Target, the gliding motility-associated protein GldM C-terminal domain-containing protein from Flavobacteriia: MNNKTKVLSVFLLILVISCKSDKTTITTYNSDEHVIIRINKKFKKIFRVNIPIKIKVKNNSIEKKSFIKIDYEYNPYSKGIGEDVYRLQGEESIKIKNNEKKTIAPYNCIDYLIYSWFRLDTLEVTQKEFKLYIEKMLVEKKDTLHIGTVKEFKIKHKELFEKLTNNDSISIQFLDDDKLGERITVPVKW

Starting minibinder: MTEIEADAKLQNKMFNEDFEKNGDEDDYVDEDDDEGSLYPRPKRKGKPSPDYEFLRKLRREER

Predicted complex (target, then binder):
Amino acid sequence: MNNKTKVLSVFLLILVISCKSDKTTITTYNSDEHVIIRINKKFKKIFRVNIPIKIKVKNNSIEKKSFIKIDYEYNPYSKGIGEDVYRLQGEESIKIKNNEKKTIAPYNCIDYLIYSWFRLDTLEVTQKEFKLYIEKMLVEKKDTLHIGTVKEFKIKHKELFEKLTNNDSISIQFLDDDKLGERITVPVKW
Amino acid sequence: MTEIEADAKLQNKMFNEDFEKNGDEDDYVDEDDDEGSLYPRPKRKGKPSPDYEFLRKLRREER
Repeated sequence: MNNKTKVLSVFLLILVISCKSDKTTITTYNSDEHVIIRINKKFKKIFRVNIPIKIKVKNNSIEKKSFIKIDYEYNPYSKGIGEDVYRLQGEESIKIKNNEKKTIAPYNCIDYLIYSWFRLDTLEVTQKEFKLYIEKMLVEKKDTLHIGTVKEFKIKHKELFEKLTNNDSISIQFLDDDKLGERITVPVKW
Repeated sequence: MTEIEADAKLQNKMFNEDFEKNGDEDDYVDEDDDEGSLYPRPKRKGKPSPDYEFLRKLRREER
């Protein structure tokens, strides 16, 4: 091994050693946004509850990371119908499409606000928890109503909140050169 | 019709009507897991995005 080969070998070894645990991470954190309910005025029933959660997606690698969808995984799947996704930038919330490619630069992170859309059953025992909201929405002719923060909703509607959110998770399937890369799943902590 | 089935039918009716009136391009794409469910997600109106179709193809190929 000559000196030039030894120097190159040491340089390559240093690069390998300098590569810390490059881990892309997803963390959940609470949102100050309100829970939003939606009414069907013909049947006078609340049929949808949107509950917000924030996530931080951190790219701890030297490579650009790409993915298409942020999956809110309802448990069971039938509990939900979809989600709204916003990218958070400073004090702005920018609505984005959850079915278009998203990219995170090396060593960067992006925060998202996700409104998960939960089905609400039409049974009287459930609907009566919303009786005053329903009356207000019908009088004011509103399709949606903000009914307080997640923290407030969790306290006021404890059993319903637990039923809706129990064992939910968030997943992202990363892409690697147009192939499936790592899939990361984290529990939603409320 | 059982109470559970009647509830599911009413929920689906309300979601389908709402989606028909207010659905947008960022719609709910059926995962293959909806077969036989009492609570299918509303049918999308538009075409799936190219990026989402690409993701679906990759997922099918990996199975």

All structures and binding outcomes here are computed predictions, and none has been measured experimentally.

## Variant 1: Y39S/E62V

The Y39S/E62V variant's predicted binding underperforms the running best, here the starting design. In the binder's loop, Y39 lies against target S78 and R119. Serine keeps the backbone hydrogen bond to R119 but no longer reaches S78. On the binder's second helix, V62 touches target L180 just as E62 does. Losing the ring may be the cost, though the swaps are not tested separately.

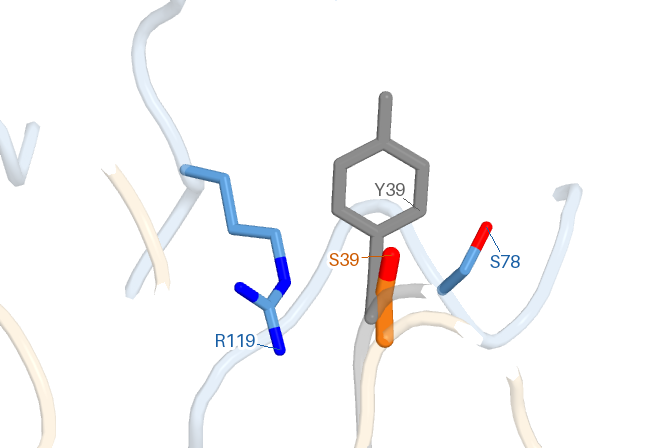
Y39S beside target S78 and R119, with the old side chain in gray, the new one in orange and target residues in blue. These views use one predicted model apiece and draw its polar contacts as dashes; a bond that most other predictions lack is treated as absent in the text.

## Variant 2: D18N/R41L

In the running best, D18N/R41L is predicted to be very unfavorable to binding. On the binder's first helix, D18 forms salt bridges with target R38 and R48, which neutral asparagine trades for a hydrogen bond to target N40. Binder loop residue R41 hydrogen-bonds to target Y77 and the backbone at Y77 and G80, whereas leucine only grazes the area. Either loss could explain the drop.

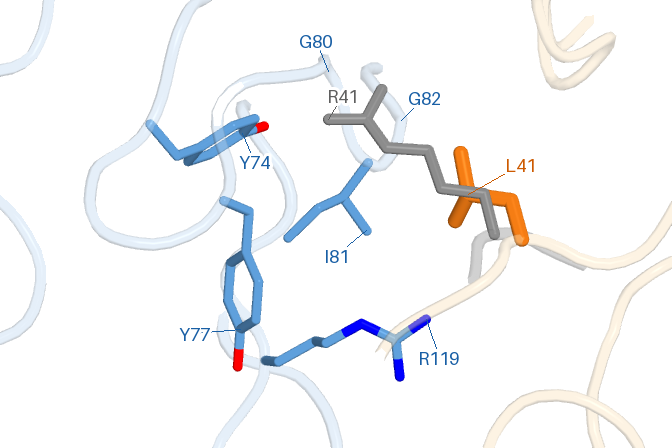
R41L near target Y77, G80, I81 and R119.

## Variant 3: D7T/F54N

Carrying D7T/F54N, the design is expected to bind far more weakly than the running best. D7, early in the first helix, hydrogen-bonds to target T122 and its backbone while nestling against D121 and L123. Threonine makes neither bond. On the second helix, asparagine gives up F54's contact with target D178, so both helices lose some hold.

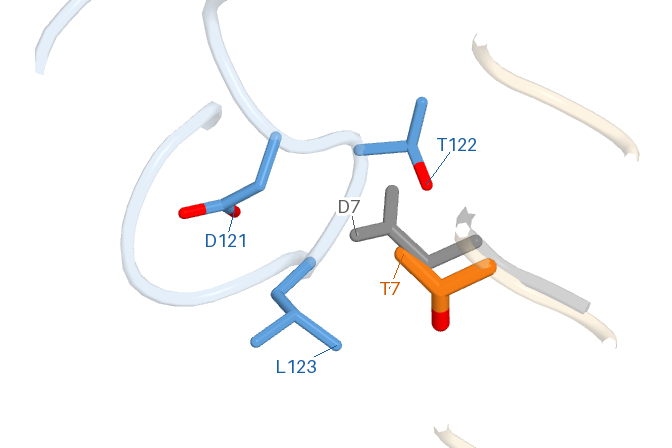
D7T beside target D121, T122 and L123.

## Variant 4: P40A/L58V

In a word, the prediction for P40A/L58V is worse. Alanine preserves the loop's backbone hydrogen bond to target R119, though it may leave the chain floppier than proline does. On the second helix, L58 spans target K179 and L180, while the shorter valine reaches only L180.

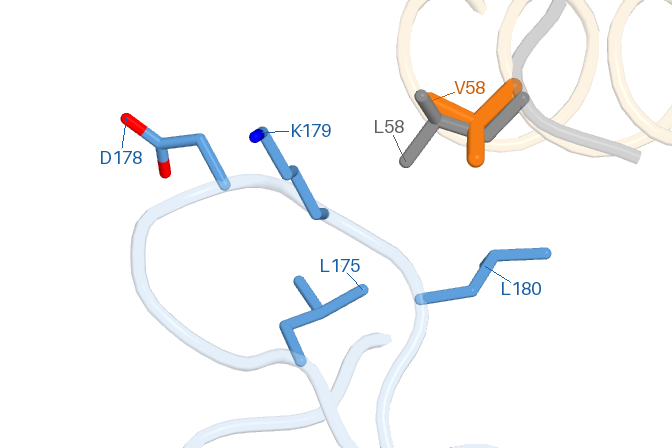
L58V near target D178, K179 and L180.

## Variant 5: D7G

The D7G variant's modelled binding falls far short of the running best. Glycine removes the hydrogen bonds to target T122, and binder E3 and Q11 slip away from target L123 and D121. Aspartate's anchoring apparently outweighs any repulsion from the nearby D121, although glycine may also weaken the helix itself.

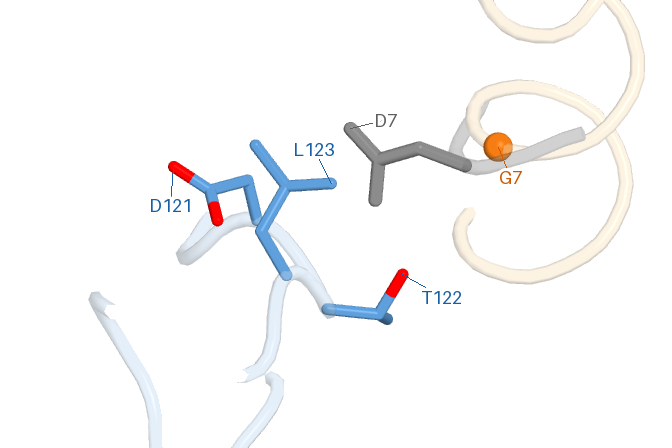
D7G beside target D121, T122 and L123.

## Variant 6: K13R/E17D/Y39T

Placed in the running best, K13R/E17D/Y39T seems unfavorable to predicted binding. On the first helix, R13 keeps the contact with target F43 without lysine's closeness to positive K42, and D17 gains a hydrogen bond to target N40. However, T39 loses target S78, as serine does, and binder N12 loses its bond to target R119. A second setback without Y39 suggests, but does not prove, that the ring is useful.

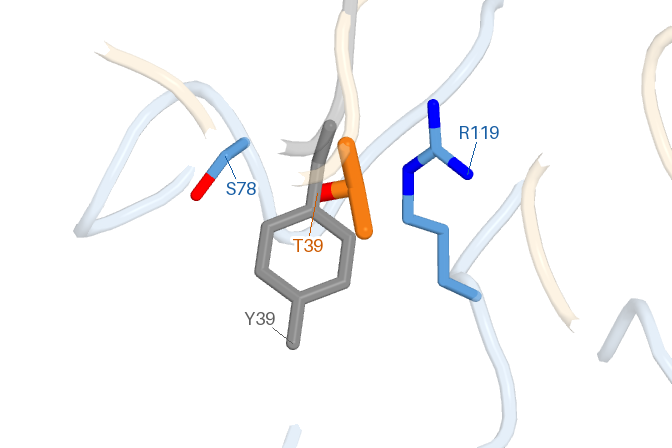
Y39T beside target S78 and R119.

## Variant 7: M14R/D24P/D26S

With M14R/D24P/D26S, predicted binding is about the same as for the running best, which stays. M14 sits among target N40, F43, K45 and F47, and arginine retains only N40 and F47. In the loop, P24 makes new contact with target E83 and W117, while position 26 shifts from target K97 to N98 and N99. Gains and losses may cancel.

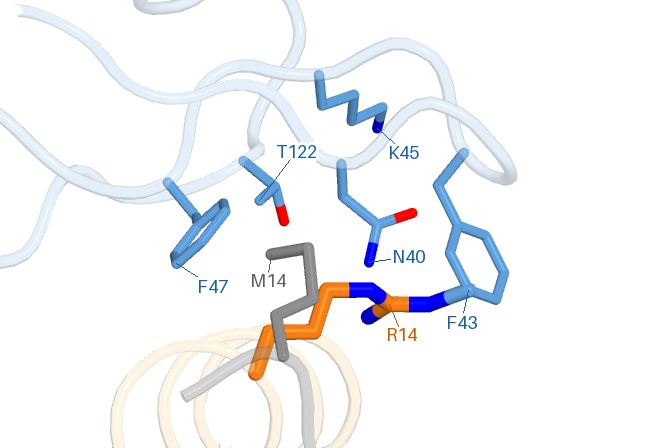
M14R among target N40, F43, K45 and F47.

## Variant 8: M14W/D18G

The computed verdict on M14W/D18G is much worse. Tryptophan still covers target N40, F43 and F47, exchanging K45 for T122. Glycine at 18 leaves the target altogether, forfeiting the salt bridges to R38 and R48. That loss is shared with the D18N variant and is a plausible cause, though the bulky tryptophan may contribute.

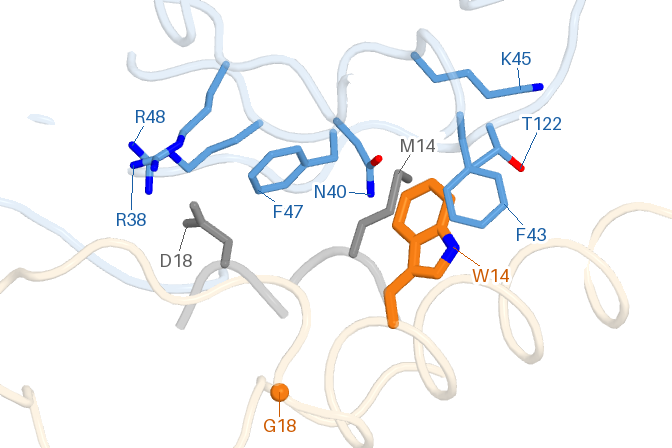
M14W/D18G near target R38, F43, F47 and R48.

## Variant 9: F15E

The F15E variant is predicted to outperform the running best, and replaces it. On the first helix, F15 touches target F47, R48, I81 and R119. Glutamate keeps the contacts with F47 and I81 and forms a salt bridge with R48. This arginine-lined patch appears to prefer a side chain that offers both a short nonpolar stem and a negative tip.

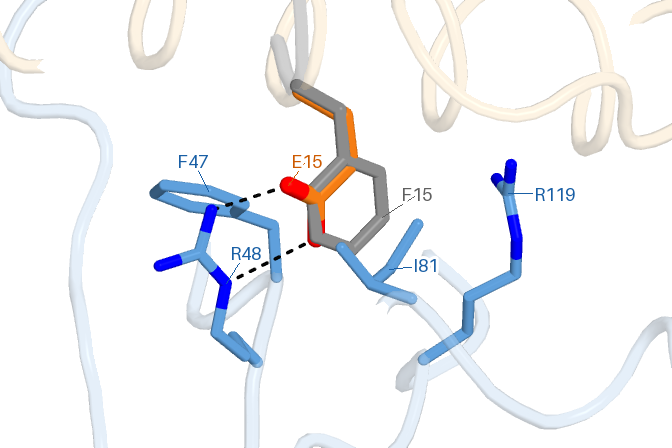
F15E among target F47, R48, I81 and R119.

## Variant 10: E31D/P40K/L55Y

Added to the running best, E31D/P40K/L55Y looks inconsequential for predicted binding and is not kept. Neither acid at loop position 31 engages the target consistently here, and K40 retains the backbone bond to target R119. On the second helix, Y55 adds target Q173 to leucine's contact with I68. The loss of binder Y39's bond to R119 and binder R59's salt bridge to target D71 may offset that gain.

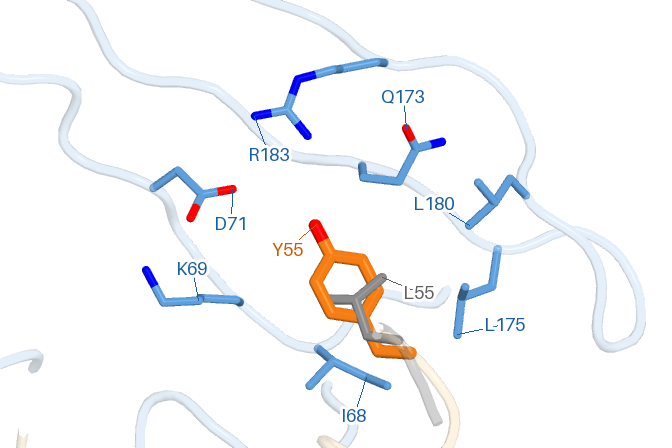
L55Y near target I68, D71 and Q173.

## Variant 11: F19M/R59L

Carrying F19M/R59L, the design is predicted to bind more strongly and becomes the running best. F19 on the first helix has no lasting target contact, and methionine only brushes target W117. On the second helix, L59 trades the salt bridge to target D71 for nonpolar contact with L180. Binder D26 and Y28 also gain backbone hydrogen bonds to target N99. The benefit could come from either swap, possibly through better seating of the loop.

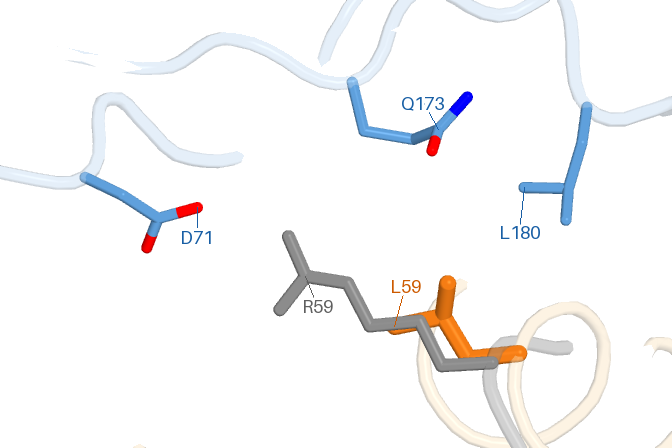
R59L near target D71, Q173 and L180.

## Variant 12: N12E/D27S/R41L

The prediction for N12E/D27S/R41L comes out far worse. E12 loses asparagine's hydrogen bond to target R119, despite the complementary charge, and S27 drops a faint loop contact with target K97, N98 and N99. L41 touches target I81 but cannot make arginine's bonds to Y77 and G80. Both R41L variants fare very poorly, which points to those bonds without isolating them.

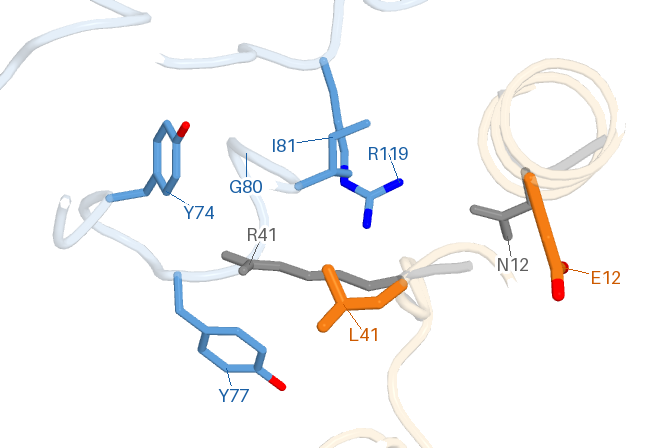
R41L and N12E near target Y77, G80, I81 and R119.

## Variant 13: N12S/E31Q/E62A

The N12S/E31Q/E62A variant's computed binding trails the running best. Serine at 12 also fails to bond to target R119, Q31 loses a slight contact with target Y77, and A62 scarcely reaches target L180. Binder E15 meanwhile switches its salt bridge from target R48 to R119. Several small losses may add up.

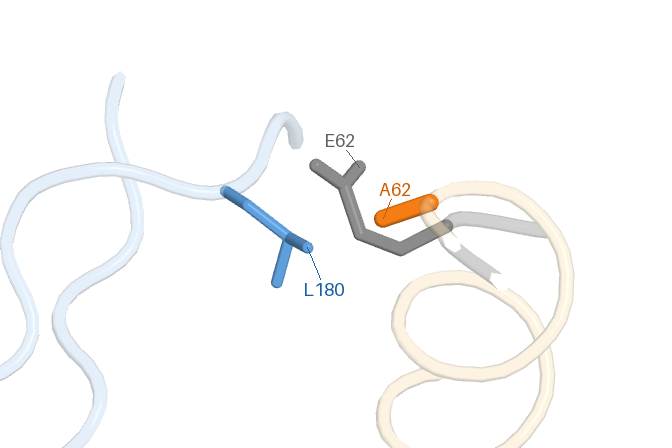
E62A beside target L180.

## Variant 14: D7A

On the running best, D7A is predicted to be strongly unfavorable to binding. Alanine only skims target T122 and L123, and binder N12 loses target R119 as Q11 finds new backbone partners. Because alanine suits a helix well, glycine's flexibility is unlikely to be the whole story in variant 5. Threonine, glycine and alanine all lack aspartate's hydrogen bonds to T122, the likeliest common cause.

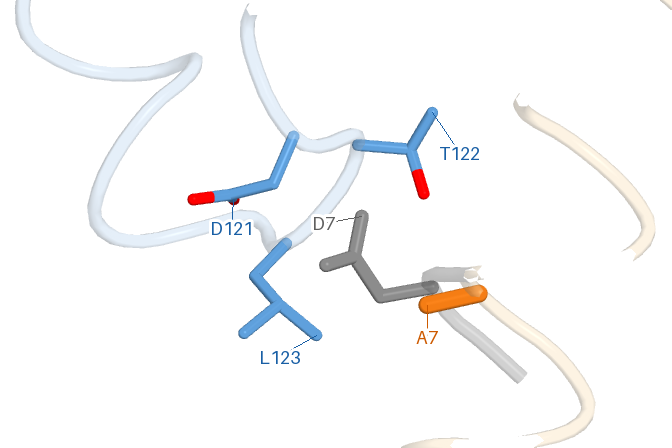
D7A beside target D121, T122 and L123.

## Variant 15: D32E

With D32E, the design is expected to bind much like the running best, so the swap is left out. This loop position hydrogen-bonds to target Y77 through its own backbone. Glutamate keeps that bond while losing aspartate's snug contact with Y77, suggesting that side-chain length matters little here.

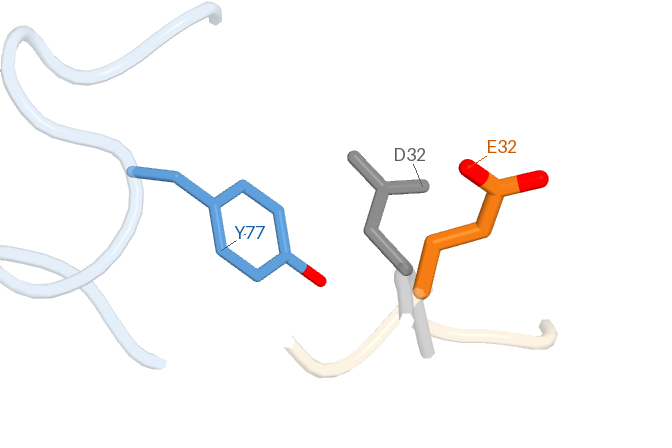
D32E beside target Y77.

## Variant 16: Q11T/D18Y/N22D

Summed up in a word, Q11T/D18Y/N22D is predicted to be worse. All three lie on the first helix. Position 11 moves from target D121 to R119, and D22 loses a marginal contact with target R38. Y18 hydrogen-bonds to R38 and lies against target F47 and R48, which probably repays only part of the lost salt bridges.

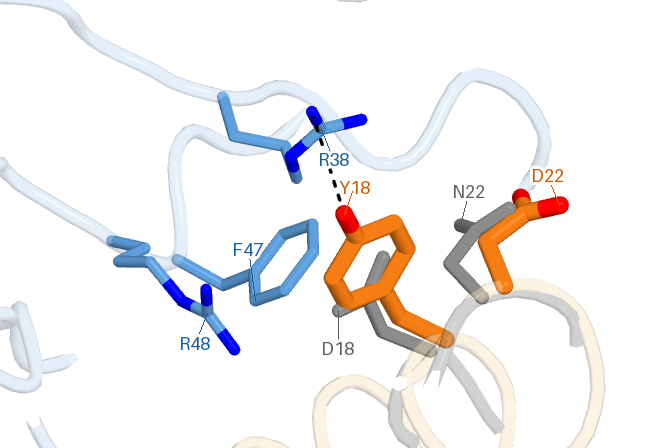
D18Y and N22D near target R38, F47 and R48.

## Variant 17: E15R/D18Y

The E15R/D18Y variant's predicted binding lags far behind the running best. R15 keeps contact with target I81 but loses F47 and the salt bridge to R48. Y18 rests against target R38, F47 and W117 with no charge to pair. Removing both acids and adding a positive charge beside the target's arginines likely explains the size of the drop.

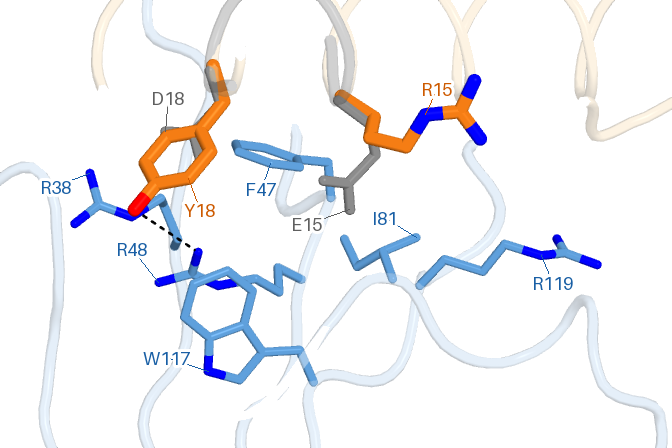
D18Y and E15R near target R38, F47, R48 and I81.

## Variant 18: E31D/D32E/L55Y

Placed in the running best, E31D/D32E/L55Y is favorable to predicted binding and is kept. D31 turns a glancing contact with target Y77 into a hydrogen bond, E32 keeps its backbone bond to Y77, and Y55 reaches target Q173 as well as I68. D32E alone is neutral, as are the other two alongside P40K on an earlier design. The gain may therefore depend on the combination or its background.

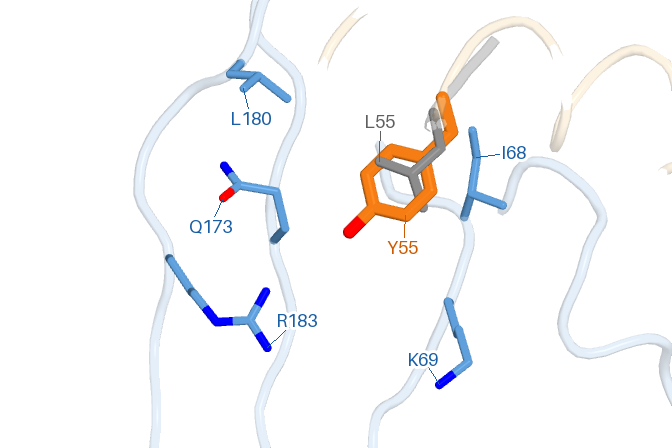
L55Y near target I68, K69 and Q173.

## The resulting design

The best design overall carries F15E/F19M/E31D/D32E/L55Y/R59L. It is predicted to bind far better than the start, and its interface is modelled with confidence.

Final sequence: MTEIEADAKLQNKMENEDMEKNGDEDDYVDDEDDEGSLYPRPKRKGKPSPDYEFYRKLLREER

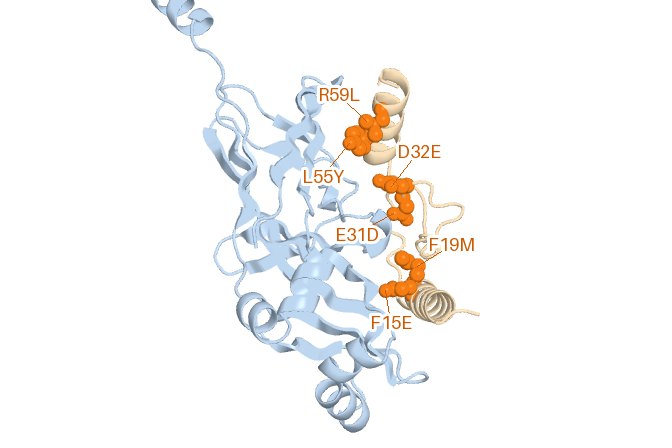
The whole final complex, with the target in pale blue, the binder in pale orange and side chains that differ from the start as orange spheres.

## What this target wants

On the binder's first helix, the predictions favor aspartate at 7, bonded to target T122, and acids at 15 and 18, facing target R48 and R38. Single swaps support positions 7 and 15, while the case for 18 rests on combined swaps. Asparagine at 12 appears useful against target R119, and L10 and M14 cover the patch around target F43 and F47.

In the binder's loop, they favor arginine at 41 for hydrogen bonds around target Y77 and G80, and tyrosine at 39 to reach target S78. Acids at 31 and 32 also meet Y77. On the second helix, the favored design sets leucines at 58 and 59 against target L180, and tyrosine at 55 against target I68 and Q173, though none is tested alone.

The predictions argue against replacing D7 with a small neutral residue, removing the charge at 18, placing a positive charge at 15, or putting leucine at 41. More tentatively, they discourage shortening the side chains at 39, 58 and 62.